Client: The target is a bacterial addiction module toxin of the HicA family.

Target sequence: MGLLSGLSYRDIARKLRVAGFEFDRTAKGSHEIWRNKLDGRRTTVPHHPGTLPEGTVRAIIRQAGLSVSEFIDL

Starting minibinder: GESEEERRERLAREAMRRTAELLRLARESGDRSLFRRAERAARRAMRRMRFSPAVRRIFRRALRAARRELARQ

Predicted complex (target, then binder):
């Protein structure tokens, strides 16, 4: 449960870039669409100050097509 | 400058961009030889750069998806 606590937008964006995702466009409510051109996957990332809720981080990881252990290792 | 970790991350992103461009061209043209070049480039990068499991999974997943798409053409 605590494995994904304390991750900020900057932490998430860095890991996503290493995994081949790049910012694509802004969506509603300060959410950003990030896209991986290798496989066409997208994931939605809220751009807020502070740390993201753990459930939100889990959703980002799932949409990116990664496991939690893979994401932590980025 | 750049730390060894930052360099490996940068090189990984560069390899992904090159592979993605070849895959895009292969899909647009239906050219299976471009797909095989992308596949070889991705495998070489994965061996040489010791990518994390996440990065290797993303390369393999992308190659599978492109192969399936080209097989339908």
């Amino acid at each position: 449960m605590g494995l994904l606590s304390g991750l900020s937008y900057r932490d998430i964006a860095r890991k996503l870039r290493v995994a081949g995702f790049e910012f694509d466009r802004t969506a509603k409510g300060s959410h950003e669409i990030w896209r991986n051109k290798l496989d066409g996957r997208r994931t939605t990332v809220p751009h807020h100050p502070g740390t993201l809720p753990e459930g939100t981080v889990r959703a980002i990881i799932r949409q990116a097509g990664l496991s939690v252990s893979e994401f932590i290792d980025l | 400058g750049e730390s060894e970790e930052e360099r490996r991350e940068r090189l990984a992103r560069e390899a992904m961009r090159r592979t993605a461009e070849l895959l895009r061209l292969a899909r647009e043209s239906g050219d299976r030889s471009l797909f095989r070049r992308a596949e070889r480039a991705a495998r070489r990068a994965m061996r040489r750069m010791r990518f994390s499991p996440a990065v290797r999974r993303i390369f393999r997943r992308a190659l599978r998806a492109a192969r399936r798409e080209l097989a339908r053409q």

All structures and outcomes here come from computation, not from experiment.

The first variant is T19V/A20G, in the binder's helix 1. What happens?

Consultant: Predicted affinity rises. V19 lies against target L38 as the threonine does, while G20 only grazes target K37 and L38, which the alanine rests on. Trading a hydroxyl for a methyl may suit the leucine, but neither edit is tested alone. Both enter the parent sequence, the best design so far.

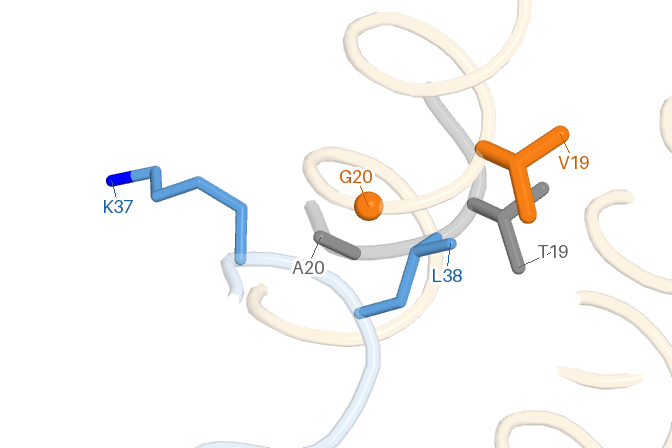
T19V/A20G beside target K37 and L38, with old side chains gray, new ones orange and target residues blue. In every panel, a dashed line is a polar contact in that particular model; the text goes by what most predictions agree on, which may be fewer bonds.

Client: What about E9I/R17Y, in the same helix?

Consultant: Computed binding goes down, so the parent sequence stays. I9 keeps the contact with target V18 but cannot form the glutamate's salt bridge to target R14. Y17 touches target E22 and K37, with a hydrogen bond replacing the salt bridge to E22. The new contacts apparently do not repay the lost charge pairing.

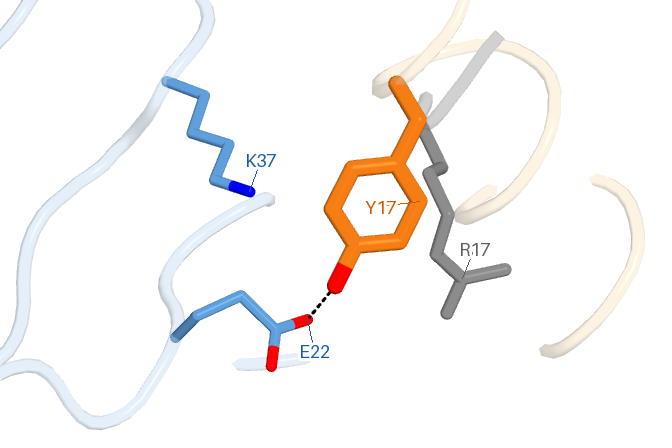
R17Y with target E22 and K37.

Client: And V19T/A62N, which restores the threonine and alters helix 3?

Consultant: The pair is predicted to be harmful and is dropped. Binder V19 and A62 both sit against target L38, and polar replacements may suit that greasy side chain less well. The variant has no reliable placement, so its contacts are unknown.

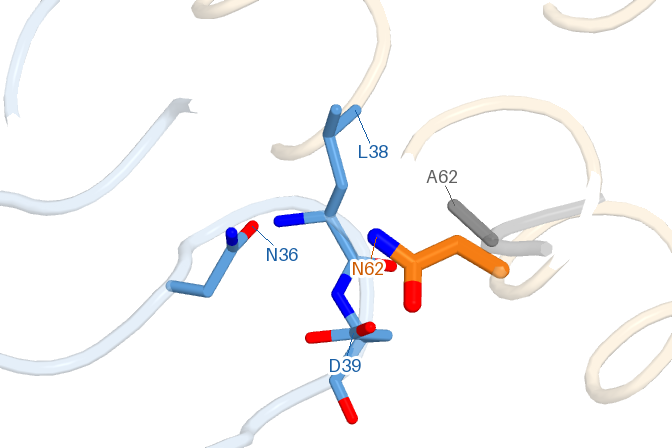
A62N near target N36, L38 and D39, with the variant laid onto the earlier design's pose.

Client: How does E9D/A66E fare?

Consultant: Predicted affinity falls, and neither edit is kept. E9D shortens the acid that pairs with target R14, while A66E adds charge at a helix 3 position with no steady target contact. The binding geometry is uncertain, and I cannot separate the two effects.

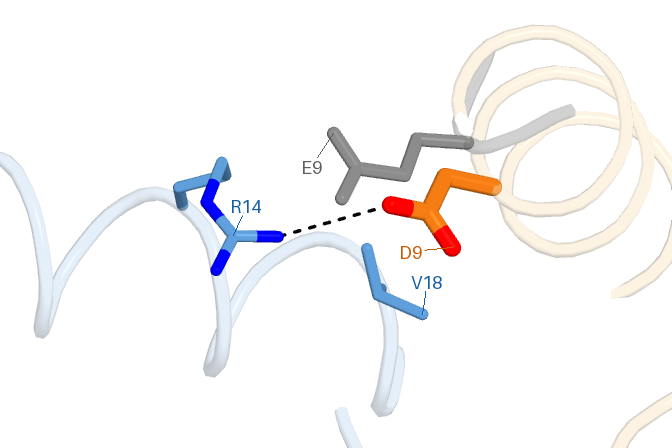
E9D alongside target R14 and V18.

Client: What does R13P do in helix 1?

Consultant: It is predicted to stabilize the complex and joins the parent sequence. The arginine leans on target R17, whereas the proline just brushes target K37. Binder M16 gains contact with K37, binder R17 comes near that like charge, and binder A62 eases off target L38. Proline often bends or breaks a helix, so a shifted fit may be responsible, though the contacts offer no clear explanation.

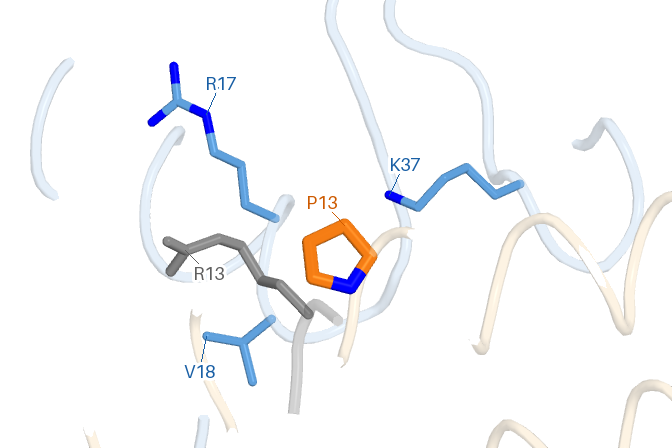
R13P among target R17, V18 and K37.

Client: And R57P/A62T, in helix 3?

Consultant: Computed binding goes down sharply, and the variant is discarded. Proline removes the salt bridge from binder R57 to target E70 and may distort this helix, while threonine adds a polar branch near target L38. Without a trustworthy model of the complex, either could be the cause.

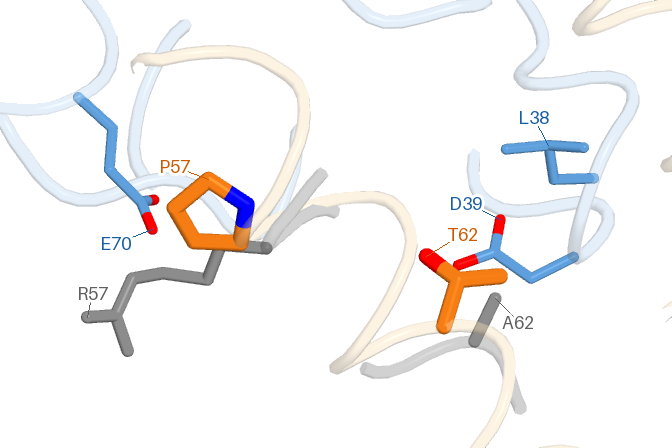
R57P/A62T with target L38, D39 and E70.

Client: What comes of the charge reversal E5K?

Consultant: It is predicted to be harmless but brings no gain, so E5 stays. Neither side chain, early in the binder's helix 1, holds a steady contact with the target.

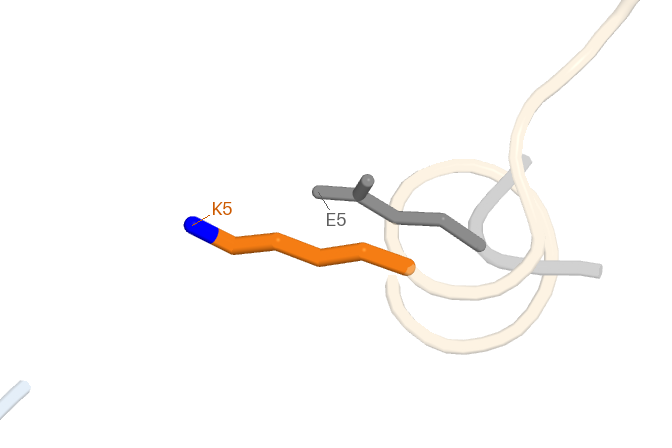
E5K, with no target residue close enough to draw.

Client: How about R17L?

Consultant: Predicted affinity falls steeply, so the arginine remains. Leucine still touches target K37 and removes the like-charge pairing there, but loses the salt bridge to target E22. Binder M16 also leaves K37, while binder A62 regains target L38. In this parent sequence, the bridge seems worth more than relief from the repulsion.

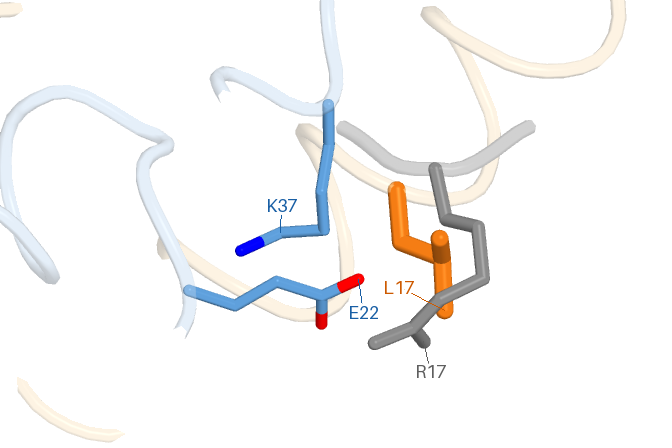
R17L next to target E22 and K37.

Client: What happens with G20A/F59G?

Consultant: This variant is predicted to destabilize the complex greatly and is set aside. G20A restores a methyl near target K37 and L38, and F59G removes the helix 3 ring that rests on L38. Lost hydrophobic contact and a more flexible helix are plausible causes, but the bound arrangement is unresolved.

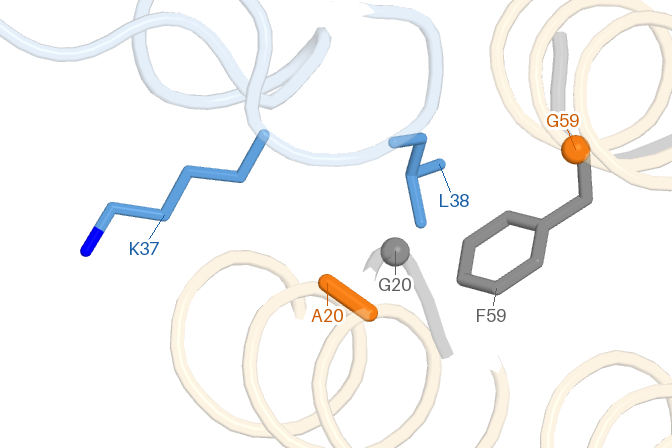
G20A/F59G beside target K37 and L38.

Client: And E9D/R57A?

Consultant: Predicted affinity rises greatly, and both edits enter the parent sequence. Binder E9 has by now no steady target contact, whereas D9 forms a salt bridge with target R14 and touches V18. A57 gives up the bridge to target E70 and hardly reaches it. Binder R8 gains target V18 and a hydrogen bond to the D73 backbone, despite nearing the positive R14. The binder may be settling into a better fit, though neither edit can take sole credit.

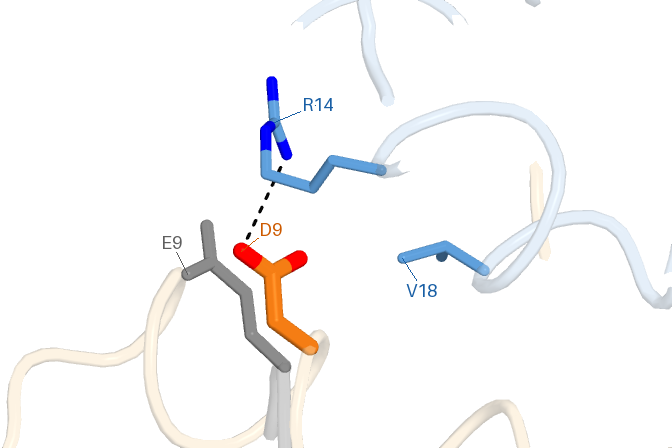
E9D with target R14 and V18, the old binder laid onto the new pose.

Client: What about A66R/R68E, toward the end of helix 3?

Consultant: Computed binding goes far down, and the parent sequence stands. Neither original residue has a lasting target contact, and the variant cannot be placed with confidence, so contacts do not explain the loss.

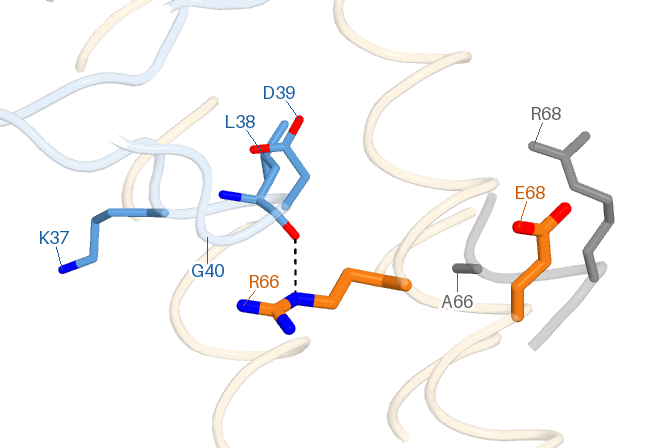
A66R/R68E near target K37, L38, D39 and G40.

Client: How does R17W/F59V do?

Consultant: It is predicted to be very harmful and is not kept. Tryptophan meets target K37 as the arginine does, but valine scarcely reaches target L38, where phenylalanine fits closely. Binder R8 loses target V18, D73 and L74. A new salt bridge from binder E21 to K37 apparently cannot compensate.

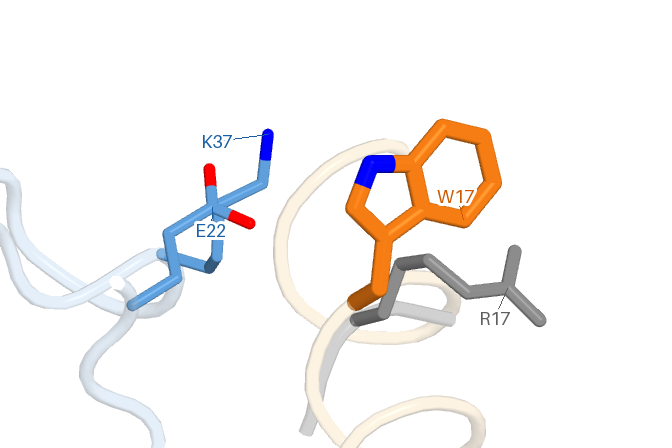
R17W alongside target E22 and K37.

Client: And M16F/A54L, which enlarges residues in helices 1 and 3?

Consultant: Predicted affinity falls a long way, so both are dropped. F16 adds target V18 to the methionine's contacts with A19, G20 and L38. L54 still touches target E70, D73 and L74, but its backbone no longer hydrogen bonds to D73, and binder R8 also loses its bond to that residue. Despite added contacts elsewhere, the bulk may push these polar partners apart.

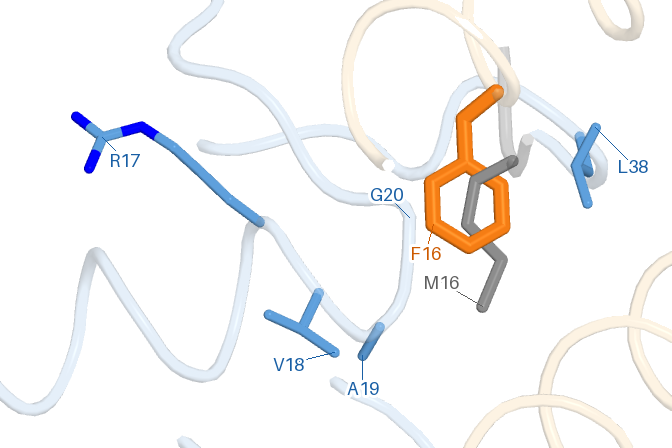
M16F among target R17, V18, A19, G20 and L38.

Client: What does trimming helix 1 with M16A/R17A do?

Consultant: Computed binding is about unchanged, and the parent sequence stays. A16 keeps target L38 but loses A19 and G20, while A17 still touches target K37. Binder R8 loses contacts, and the backbone of binder P13 gains a hydrogen bond to K37. Binder R17 no longer bridges to target E22 in this parent sequence, which may be why it can now be spared.

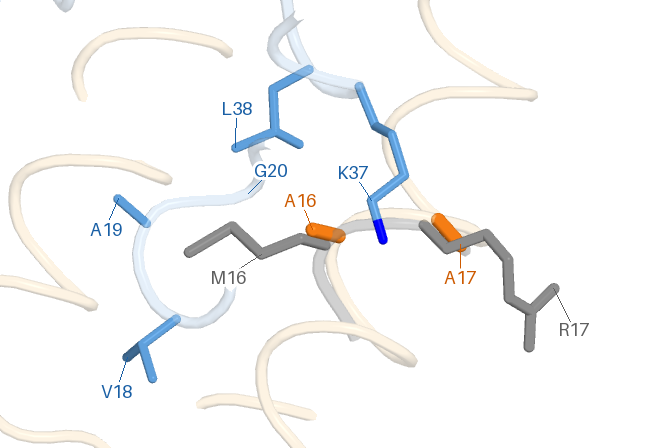
M16A/R17A with target V18, A19, G20, K37 and L38.

Client: And P13M/P53R?

Consultant: Predicted affinity holds about level, and both prolines are retained. M13 keeps target R17 and adds V18. In helix 3, R53 makes a backbone hydrogen bond to target D73 in place of the proline's packing. These gains may offset binder R8 losing V18 and D73.

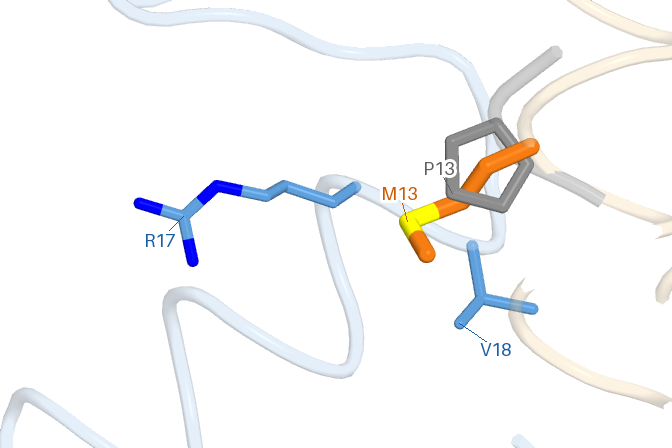
P13M beside target R17 and V18.

Client: What follows from R8L/R61S?

Consultant: The pair is predicted to destabilize the complex severely and is rejected. Binder R8 and R61 hydrogen bond to the target backbone at D73 and G65 respectively, and R61 also forms a salt bridge with target E70. Leucine's side chain cannot hydrogen bond and serine is probably too short, though no dependable pose shows what they do.

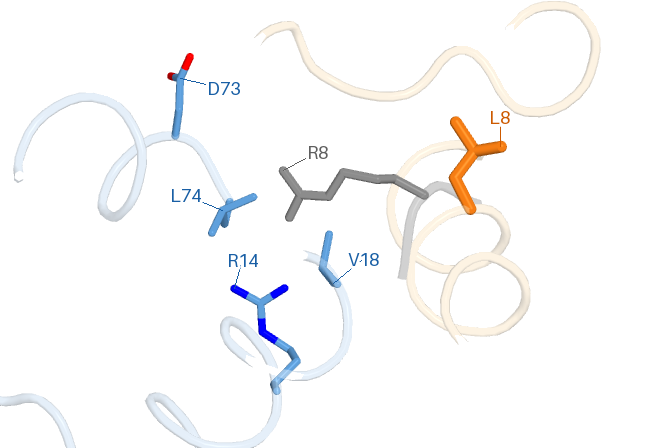
R8L with target R14, V18, D73 and L74.

Client: What about A66R alone?

Consultant: Computed binding goes down heavily, so A66 stays. This edit can therefore do harm without R68E. The alanine has no steady target contact and the variant's placement is uncertain, leaving the cause unclear.

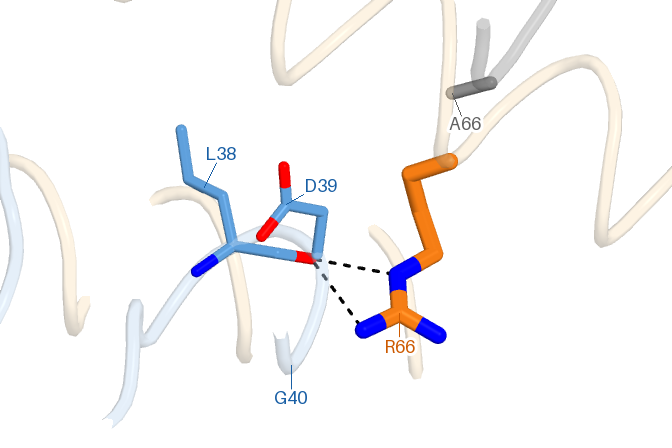
A66R near target L38, D39 and G40.

Client: And R43E, in helix 2?

Consultant: It is predicted to be strongly harmful and is left out. Neither residue steadily contacts the target, yet binder R8 loses its hydrogen bond to target D73 and binder D9 slips off target V18. The charge reversal may act indirectly, through the arrangement of the binder's helices.

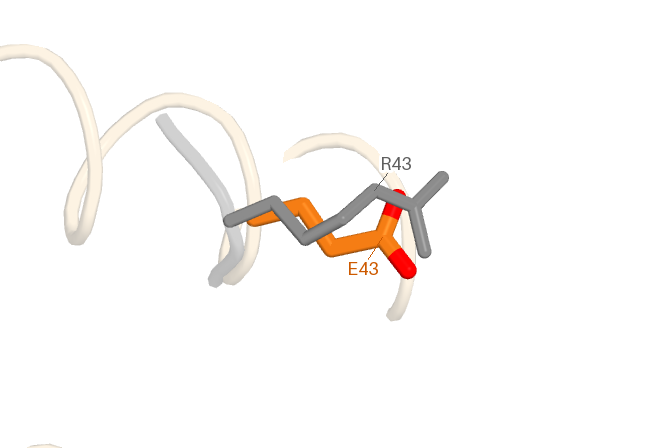
R43E, with no target residue near enough to show.

Client: Which design comes out best overall?

Consultant: The one carrying E9D/R13P/T19V/A20G/R57A, with a confidently modelled interface and predicted affinity far above the start.

Final sequence: GESEEERRDRLAPEAMRRVGELLRLARESGDRSLFRRAERAARRAMRRMRFSPAVRAIFRRALRAARRELARQ

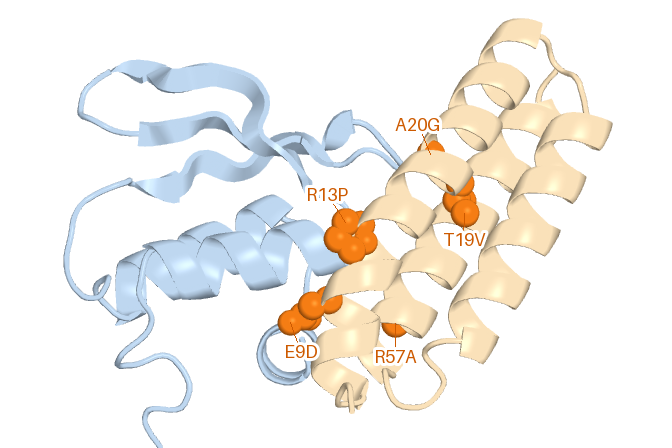
The whole final complex, with the target pale blue, the binder pale orange and side chains that differ from the start as orange spheres.

Client: So what does this target want from a binder?

Consultant: The predictions favor nonpolar side chains from helices 1 and 3 around target L38, here binder M16, V19, F59 and A62, with binder I58 against target A19 and L66. Around these they favor an aspartate at binder position 9 for target R14, arginines at 8 and 61 for the target's backbone and E70, and a small residue at 54 whose backbone can reach target D73. Much of this rests on paired edits, so individual roles are inferred.

Binder position 13 does better with proline than arginine, and 16 and 17 tolerate alanine together in the final design. The predictions argue against shrinking F59, enlarging 16 and 54 together, or putting proline at 57. They also disfavor a charged residue at 66 and a charge reversal at 43, although neither position steadily touches the target.